Engineer: The target is the bacterial peptide methionine sulfoxide reductase MsrB.

Target sequence: MSNDYRKTPEALSRLTDTQYRVTQEEGTEPAFRNAYWNNHEPGIYVDVVSGQPLFSSTDKYDSGTGWPSFTKPIEPDAVSTKKDWKLLLPRTEVRSSGADSHLGHVFPDGPRQAGGLRYCMNSAALRFVPASSLEDEGYGAYRHLFTTENQEHAS

Starting minibinder sequence: GPSPAEIEAQRRLAEGQVRYFRRFLENLLREVDEGNFALRADARMMKRLLTRLLREGRYEAVSRIYAAFLG

In silico complex, binder last:
Amino acid sequence: MSNDYRKTPEALSRLTDTQYRVTQEEGTEPAFRNAYWNNHEPGIYVDVVSGQPLFSSTDKYDSGTGWPSFTKPIEPDAVSTKKDWKLLLPRTEVRSSGADSHLGHVFPDGPRQAGGLRYCMNSAALRFVPASSLEDEGYGAYRHLFTTENQEHAS
Amino acid sequence: GPSPAEIEAQRRLAEGQVRYFRRFLENLLREVDEGNFALRADARMMKRLLTRLLREGRYEAVSRIYAAFLG
């Protein structure tokens, strides 16, 4: 079954100004003033443009940065990376593989026991799908991430 | 202008941002080759700038720099 997560004119027309600026114009939201920086509910985060699954709450952690932070993407091929430069320091940009949405950046200061990476994402590039809604929204393939033993580690 | 409570909230936010950014730069320098003198000098200059901005009460400038680098 193919999940063809494309950017469409219809999807772009539904974006708020902030969602458009972030996903299409590489904007950054303010720290601590974005939808998901402190969301601890179990579920997945999908591309706000295409609905492509990108991150799971089971990989989310409290980084203290003011943006939602993840240790890895939900699938290895859900995102692509490229180097960019901002003022003084090199950064590694993260984009969704389907719709080529700008998501944020990945940094090497993440928890060592989880691979050492911090995917620092803009909330406006993401839409949260609660674990309880996965089947109804067509994301039933990801229900296995939210077994009883896993749900207490979701952040 | 901003109220005293708003200024205090901006200060606390900026202080946390500087603490995190300093730790970020320290971790980055541990991962970077010791011979990368330009990057190491840039990291030191950034730490000094953020410290000065905090001391001068320029909290919104701290927050803008933080967002530009770590958002």

Analyst: Every structure and effect described here comes from computational prediction, not measurement.

Engineer: Is binding to MsrB enhanced by the Y20I/F69Q variant?

Analyst: No, predicted binding is greatly diminished. In the starting binder, Y20 on helix 1 hydrogen bonds to target D109 and R118, while F69 on helix 3 lies against target L87 and L89. The variant cannot be placed reliably, so its contacts are unknown. The starting design remains the parent, the best design so far.

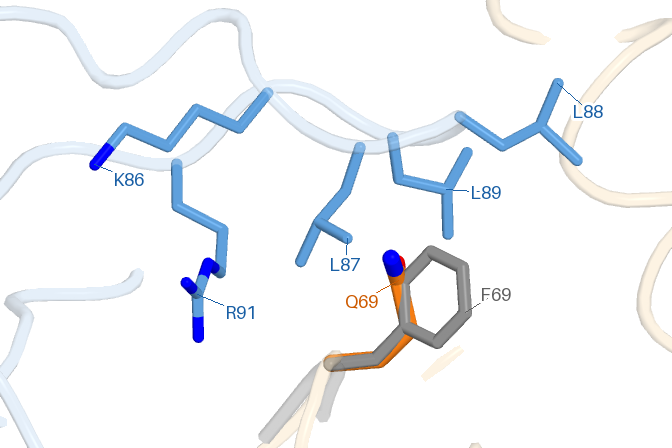
F69Q near target K86, L87, L88, L89 and R91, with the old side chain gray, the new one orange and target residues blue. Dashes in these pictures mark polar contacts in a single prediction; the text counts only contacts that most of the models share.

Engineer: Will the target be bound less tightly after D42N/L70F?

Analyst: No, more tightly, by prediction. On helix 2, N42 keeps the aspartate's contact with target L88 and adds a hydrogen bond to its backbone, plausibly because an amide can donate one. F70, like the leucine, meets target F107, but now ring against ring. Binder F69 also gains a backbone hydrogen bond to target R91, although binder Y20 loses its hydrogen bonds. Either mutation could explain the gain, and both go into the new parent.

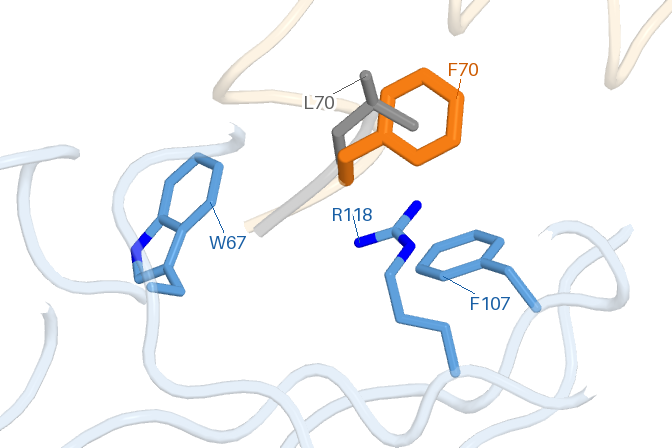
L70F beside target W67, F107 and R118.

Engineer: If L13Y/L25V goes into the binder, is the complex more or less stable?

Analyst: Less stable, as modelled. Y13 reaches target F32, where this parent's leucine has no consistent contact, but the shorter V25 loses the leucine's contact with target L89. That loss may outweigh the gain, though these helix 1 mutations cannot be judged separately.

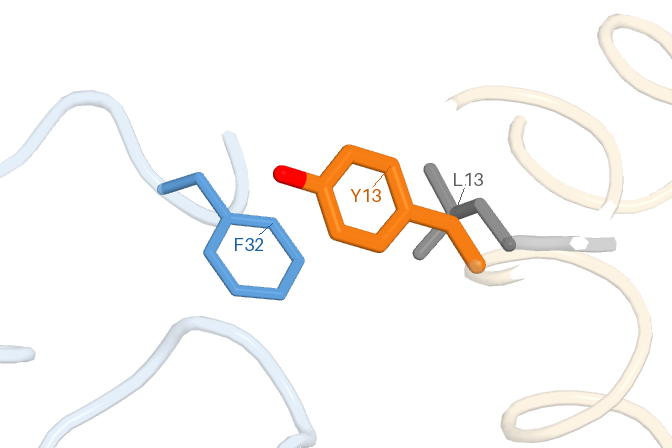
L13Y beside target F32.

Engineer: How does N42Y/M46S affect recognition of the target?

Analyst: Predicted recognition suffers. Y42 hydrogen bonds to the backbone of target L87 instead of L88 and spreads over L87, L88 and L89. Small, polar S46 gives up the methionine's contacts with target L87 and L89, perhaps leaving those leucines less well covered.

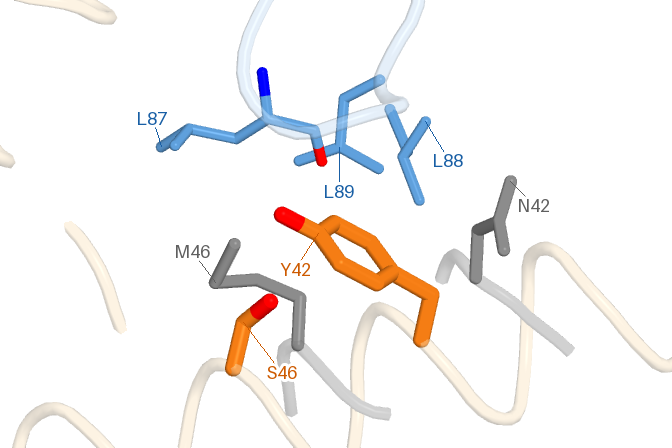
N42Y/M46S with target L87, L88 and L89.

Engineer: Should F69D/F70P bind worse than the parent?

Analyst: Yes, it is predicted to bind far worse. The parent's F69 sits among target K86, L89, R91 and F107, and its F70 also meets F107. No dependable arrangement emerges for the variant. Removing both rings, placing a charge by nonpolar residues and putting proline in a helix could all contribute.

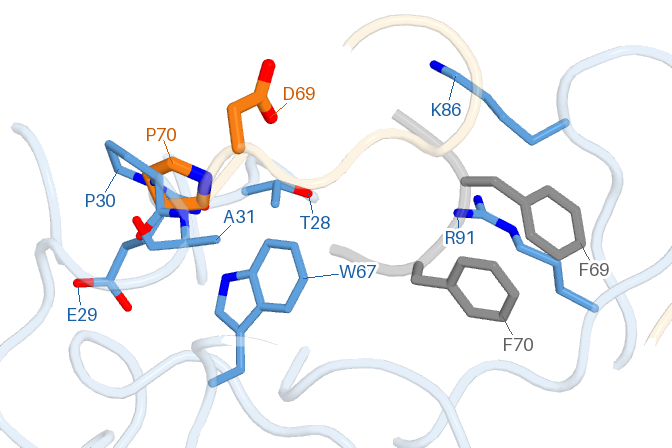
F69D/F70P laid onto the parent's pose, with target T28, E29, P30, A31, W67, K86 and R91.

Engineer: Does F21A/F24M enhance binding?

Analyst: No, computed binding is diminished. A21 loses the phenylalanine's contact with target L89, and M24 touches target D109 instead of F107 and P108. Binder F69 also loses its backbone hydrogen bond to target R91. These helix 1 rings probably help cover the target's nonpolar surface.

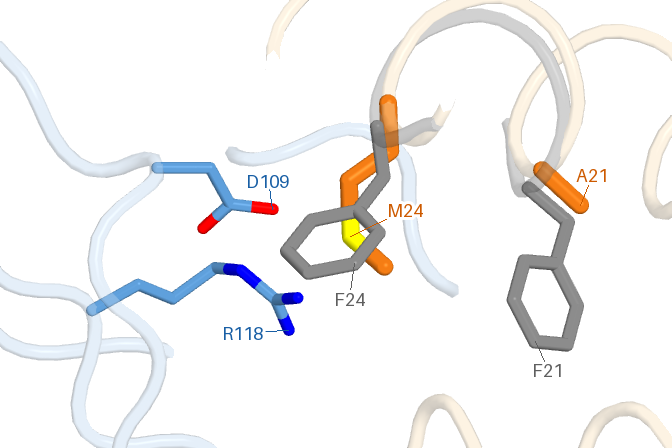
F21A/F24M near target D109 and R118, with the parent laid onto the new pose.

Engineer: Is the target held less tightly after N42I/F70V?

Analyst: Yes, much less tightly in the prediction. I42 touches target L88 and L89, but its side chain cannot make the asparagine's hydrogen bond. V70 meets target T65 and W67 instead of F107. Binder F21 and L25 also lose target L89, suggesting that helix 1 sits differently.

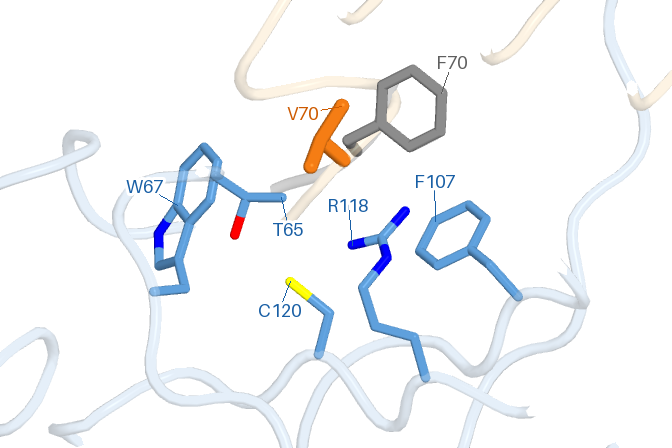
F70V among target T65, W67, F107, R118 and C120.

Engineer: Would F21Y/A67K make the complex more or less stable?

Analyst: Far less stable, as predicted. F21 rests against target L89, whereas Y21 only grazes L87 and L89. A67 lightly brushes target W67, while K67 extends to target T28. A hydroxyl beside leucines or a long charged chain replacing alanine may be costly, but the contacts don't explain so large a drop.

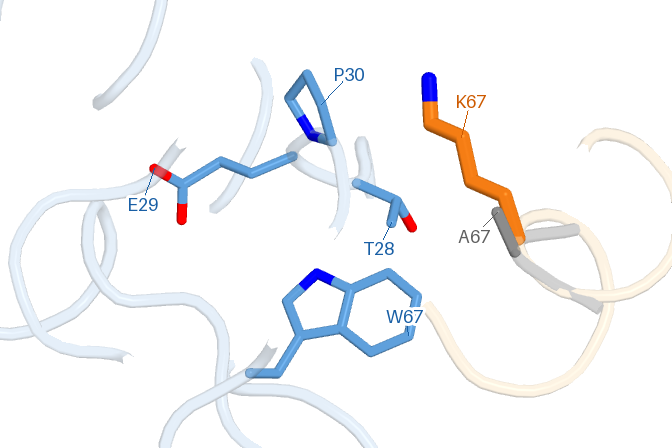
A67K with target T28, E29, P30 and W67.

Engineer: What does A43F/F69N do to recognition?

Analyst: Modelled recognition suffers badly. F43 makes fuller contact with target L89 than alanine does. However, N69 touches only target L88 and L89, losing K86, F107 and R91, including the backbone hydrogen bond. A ring added on helix 2 apparently cannot replace the one removed from helix 3.

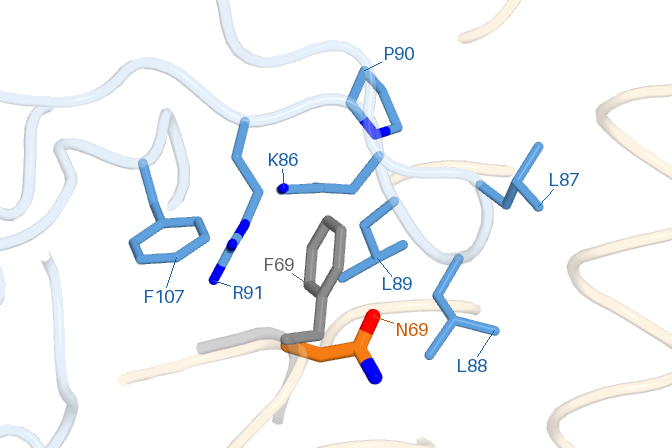
F69N with target K86 through R91 and F107.

Engineer: Should we expect I65L/F69Y to bind worse than the parent?

Analyst: No, it is expected to bind better. L65 settles against target L87, which the isoleucine hardly reaches. Y69 retains the phenylalanine's contacts and adds a hydrogen bond to the backbone of target P90, presumably through its hydroxyl. Binder Y20 also regains its hydrogen bonds to target D109 and R118. The credit cannot be divided, and both mutations carry forward.

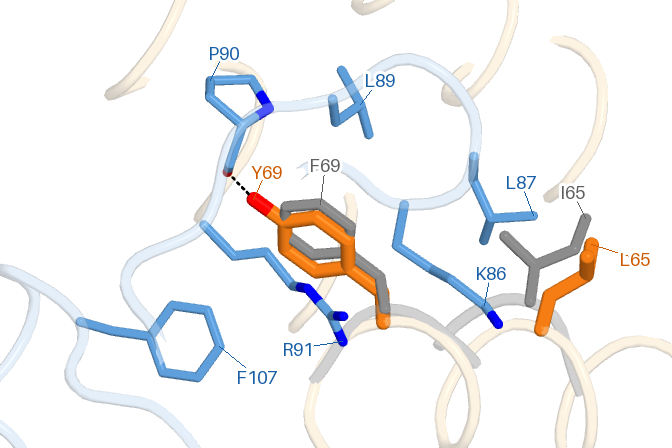
I65L/F69Y among target K86, L87, L89, P90, R91 and F107.

Engineer: Is binding enhanced by Y20F/L28M?

Analyst: Yes, predicted binding is enhanced. F20 stays against target T65 but, lacking the hydroxyl, loses the hydrogen bonds to target D109 and R118. M28 skims target L89 and P90, where leucine skims only L89. These contacts don't explain the gain, though hydrogen bonds can be worth little when water competes for them. This variant becomes the parent.

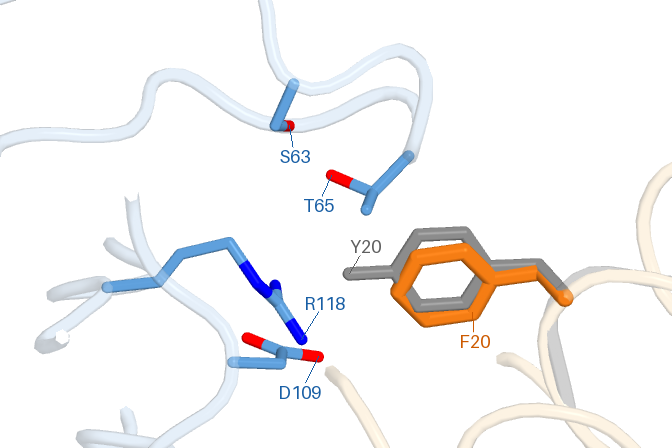
Y20F near target S63, T65, D109 and R118.

Engineer: Will N42F/A68Q loosen the hold on the target?

Analyst: Yes, the modelled hold is much looser. F42 lies against target L88 and L89 without the asparagine's hydrogen bond. Q68 makes only glancing contact with target K86 and R91, and the bond from the alanine's backbone to R91 disappears. Both bonds may help align the binder along this stretch.

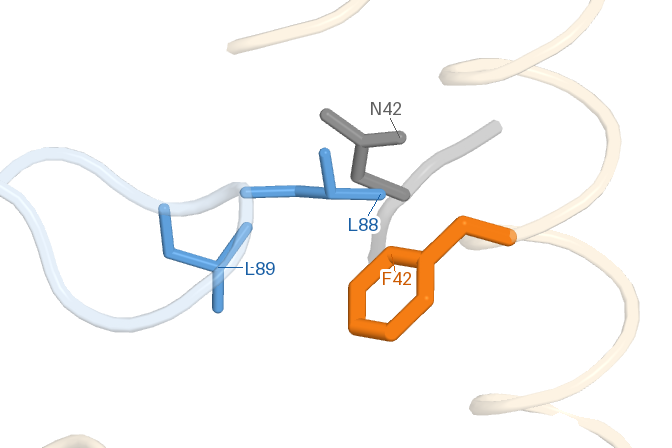
N42F beside target L88 and L89.

Engineer: With A68W/Y69W, is the complex more or less stable?

Analyst: Much less stable, by prediction. W68 adds contacts with target K86 and L87. W69 keeps the tyrosine's neighbours but loses the hydrogen bond to target P90, and binder F21 and L25 come away from target L89. The bulky indoles may prop the surfaces apart.

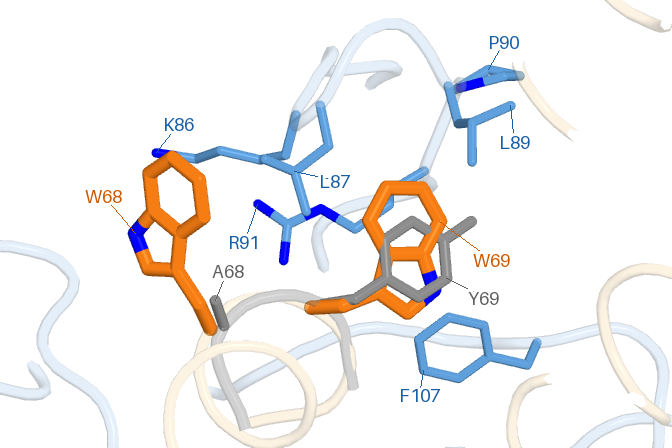
A68W/Y69W among target K86, L87, L89, P90, R91 and F107.

Engineer: How well is the target recognised after F20K/F21L?

Analyst: Predicted recognition suffers greatly. K20 touches target G64 instead of T65, and L21 fails to keep the phenylalanine's contact with target L89. Leucine may lack the reach, while flexible, charged lysine is probably a poor substitute for a flat ring.

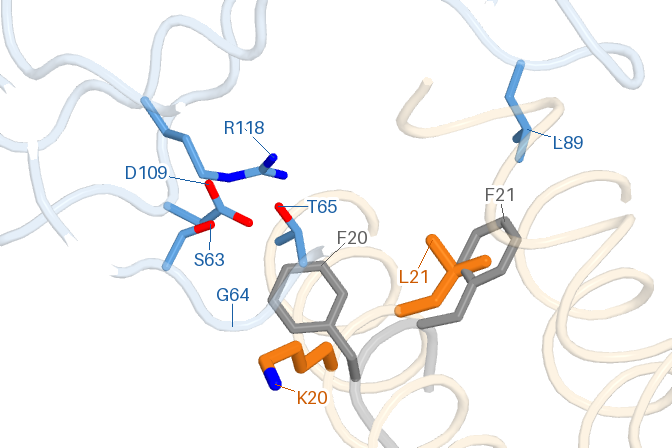
F20K/F21L with target S63, G64, T65, L89, D109 and R118.

Engineer: Should L13V/Y69E bind worse than the parent?

Analyst: Yes, far worse in the prediction. The parent's L13 touches target F32, and its Y69 nestles among target K86, L89, P90, R91 and F107. The variant's placement is too uncertain to assign contacts. Glutamate might seem suited to that lysine and arginine, but it probably cannot replace the ring's nonpolar surface.

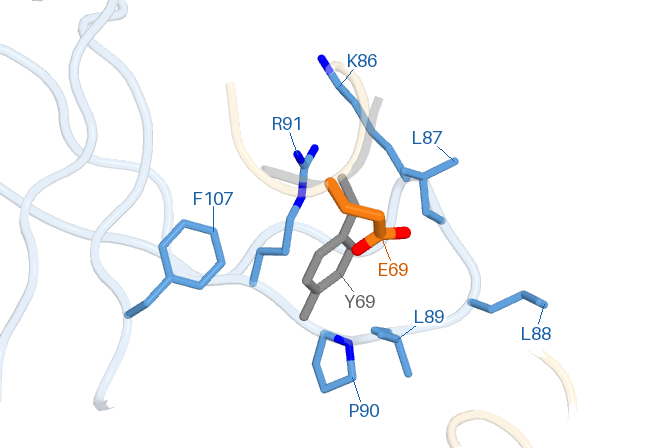
Y69E with target K86 through R91 and F107.

Engineer: Does F24S/F70D enhance binding?

Analyst: No, computed binding is sharply diminished. S24 keeps target D109 but loses F107. D70 still meets target W67 and F107 and adds a salt bridge to R118. Meanwhile, binder Y66, A68 and G71 lose hydrogen bonds to target T65, R91 and H105, respectively. The charge pair seems too little to repay losing those bonds and both rings.

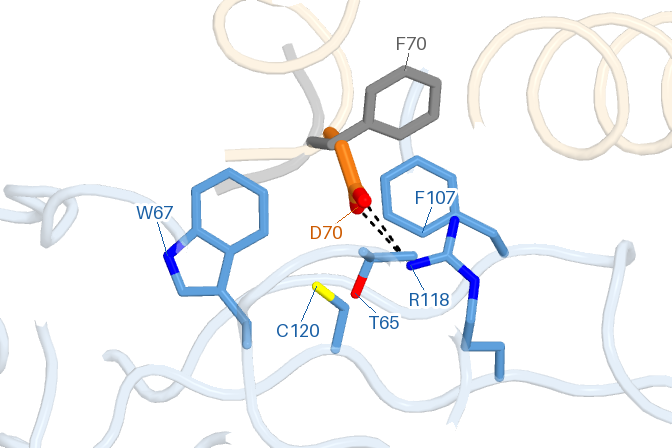
F70D among target T65, W67, F107, R118 and C120.

Engineer: Would M46W/A67I leave the complex more or less stable?

Analyst: Less stable, as modelled. W46 keeps the methionine's contacts with target L87 and L89 and adds a hydrogen bond to the L87 backbone. I67 touches target W67, as alanine does. Crowding is possible, but the contacts don't account for the decline.

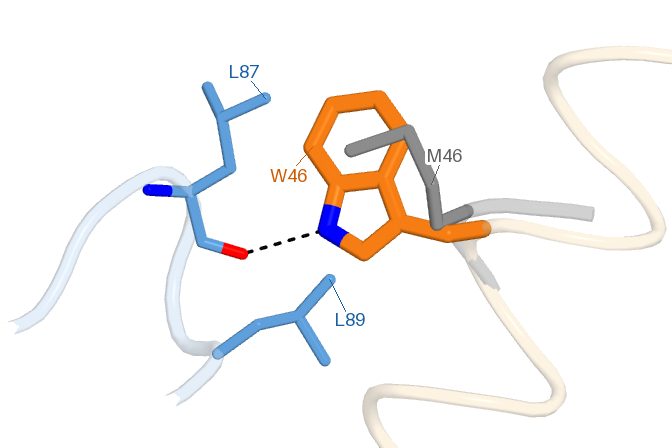
M46W beside target L87 and L89.

Engineer: Which design is best overall?

Analyst: The one carrying Y20F/L28M/D42N/I65L/F69Y/L70F. It is predicted to bind far better than the start, with a confidently modelled interface.

Its sequence: GPSPAEIEAQRRLAEGQVRFFRRFLENMLREVDEGNFALRANARMMKRLLTRLLREGRYEAVSRLYAAYFG

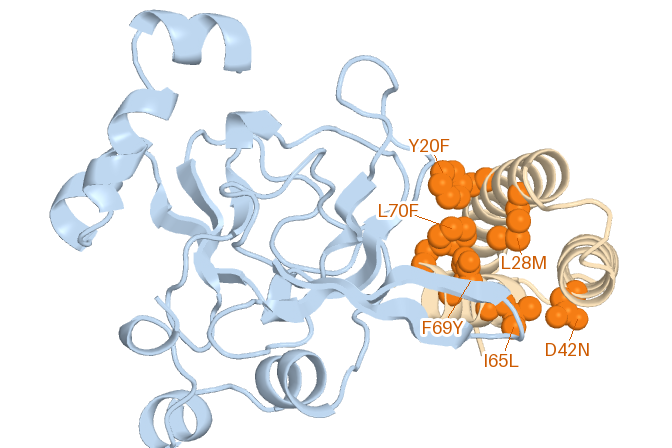
The whole final complex, with the target pale blue, the binder pale orange and side chains that differ from the start as orange spheres.

Engineer: What does this target want from a binder?

Analyst: The predictions favor nonpolar cover for target L87 through P90, W67 and F107, supported by hydrogen bonds involving the backbone. Because the mutations come in pairs, each position's preference is an inference.

On binder helix 3, they favor tyrosine at 69, combining broad contact with a bond to target P90, and phenylalanine at 70 against target W67 and F107. Around these sit leucine at 65, tyrosine at 66 and small alanines at 67 and 68. On helix 2, asparagine at 42 bonds to the target backbone while methionine at 46 covers the neighbouring leucines. On helix 1, the favored residues are phenylalanines at 20, 21 and 24 and leucines at 13 and 25.

The predictions argue against trading those rings for small or charged side chains, replacing the binder's N42 with a hydrophobic or aromatic residue, and adding bulk at 46 or 67 through 69 beyond these residues, even when doing so brings a new contact.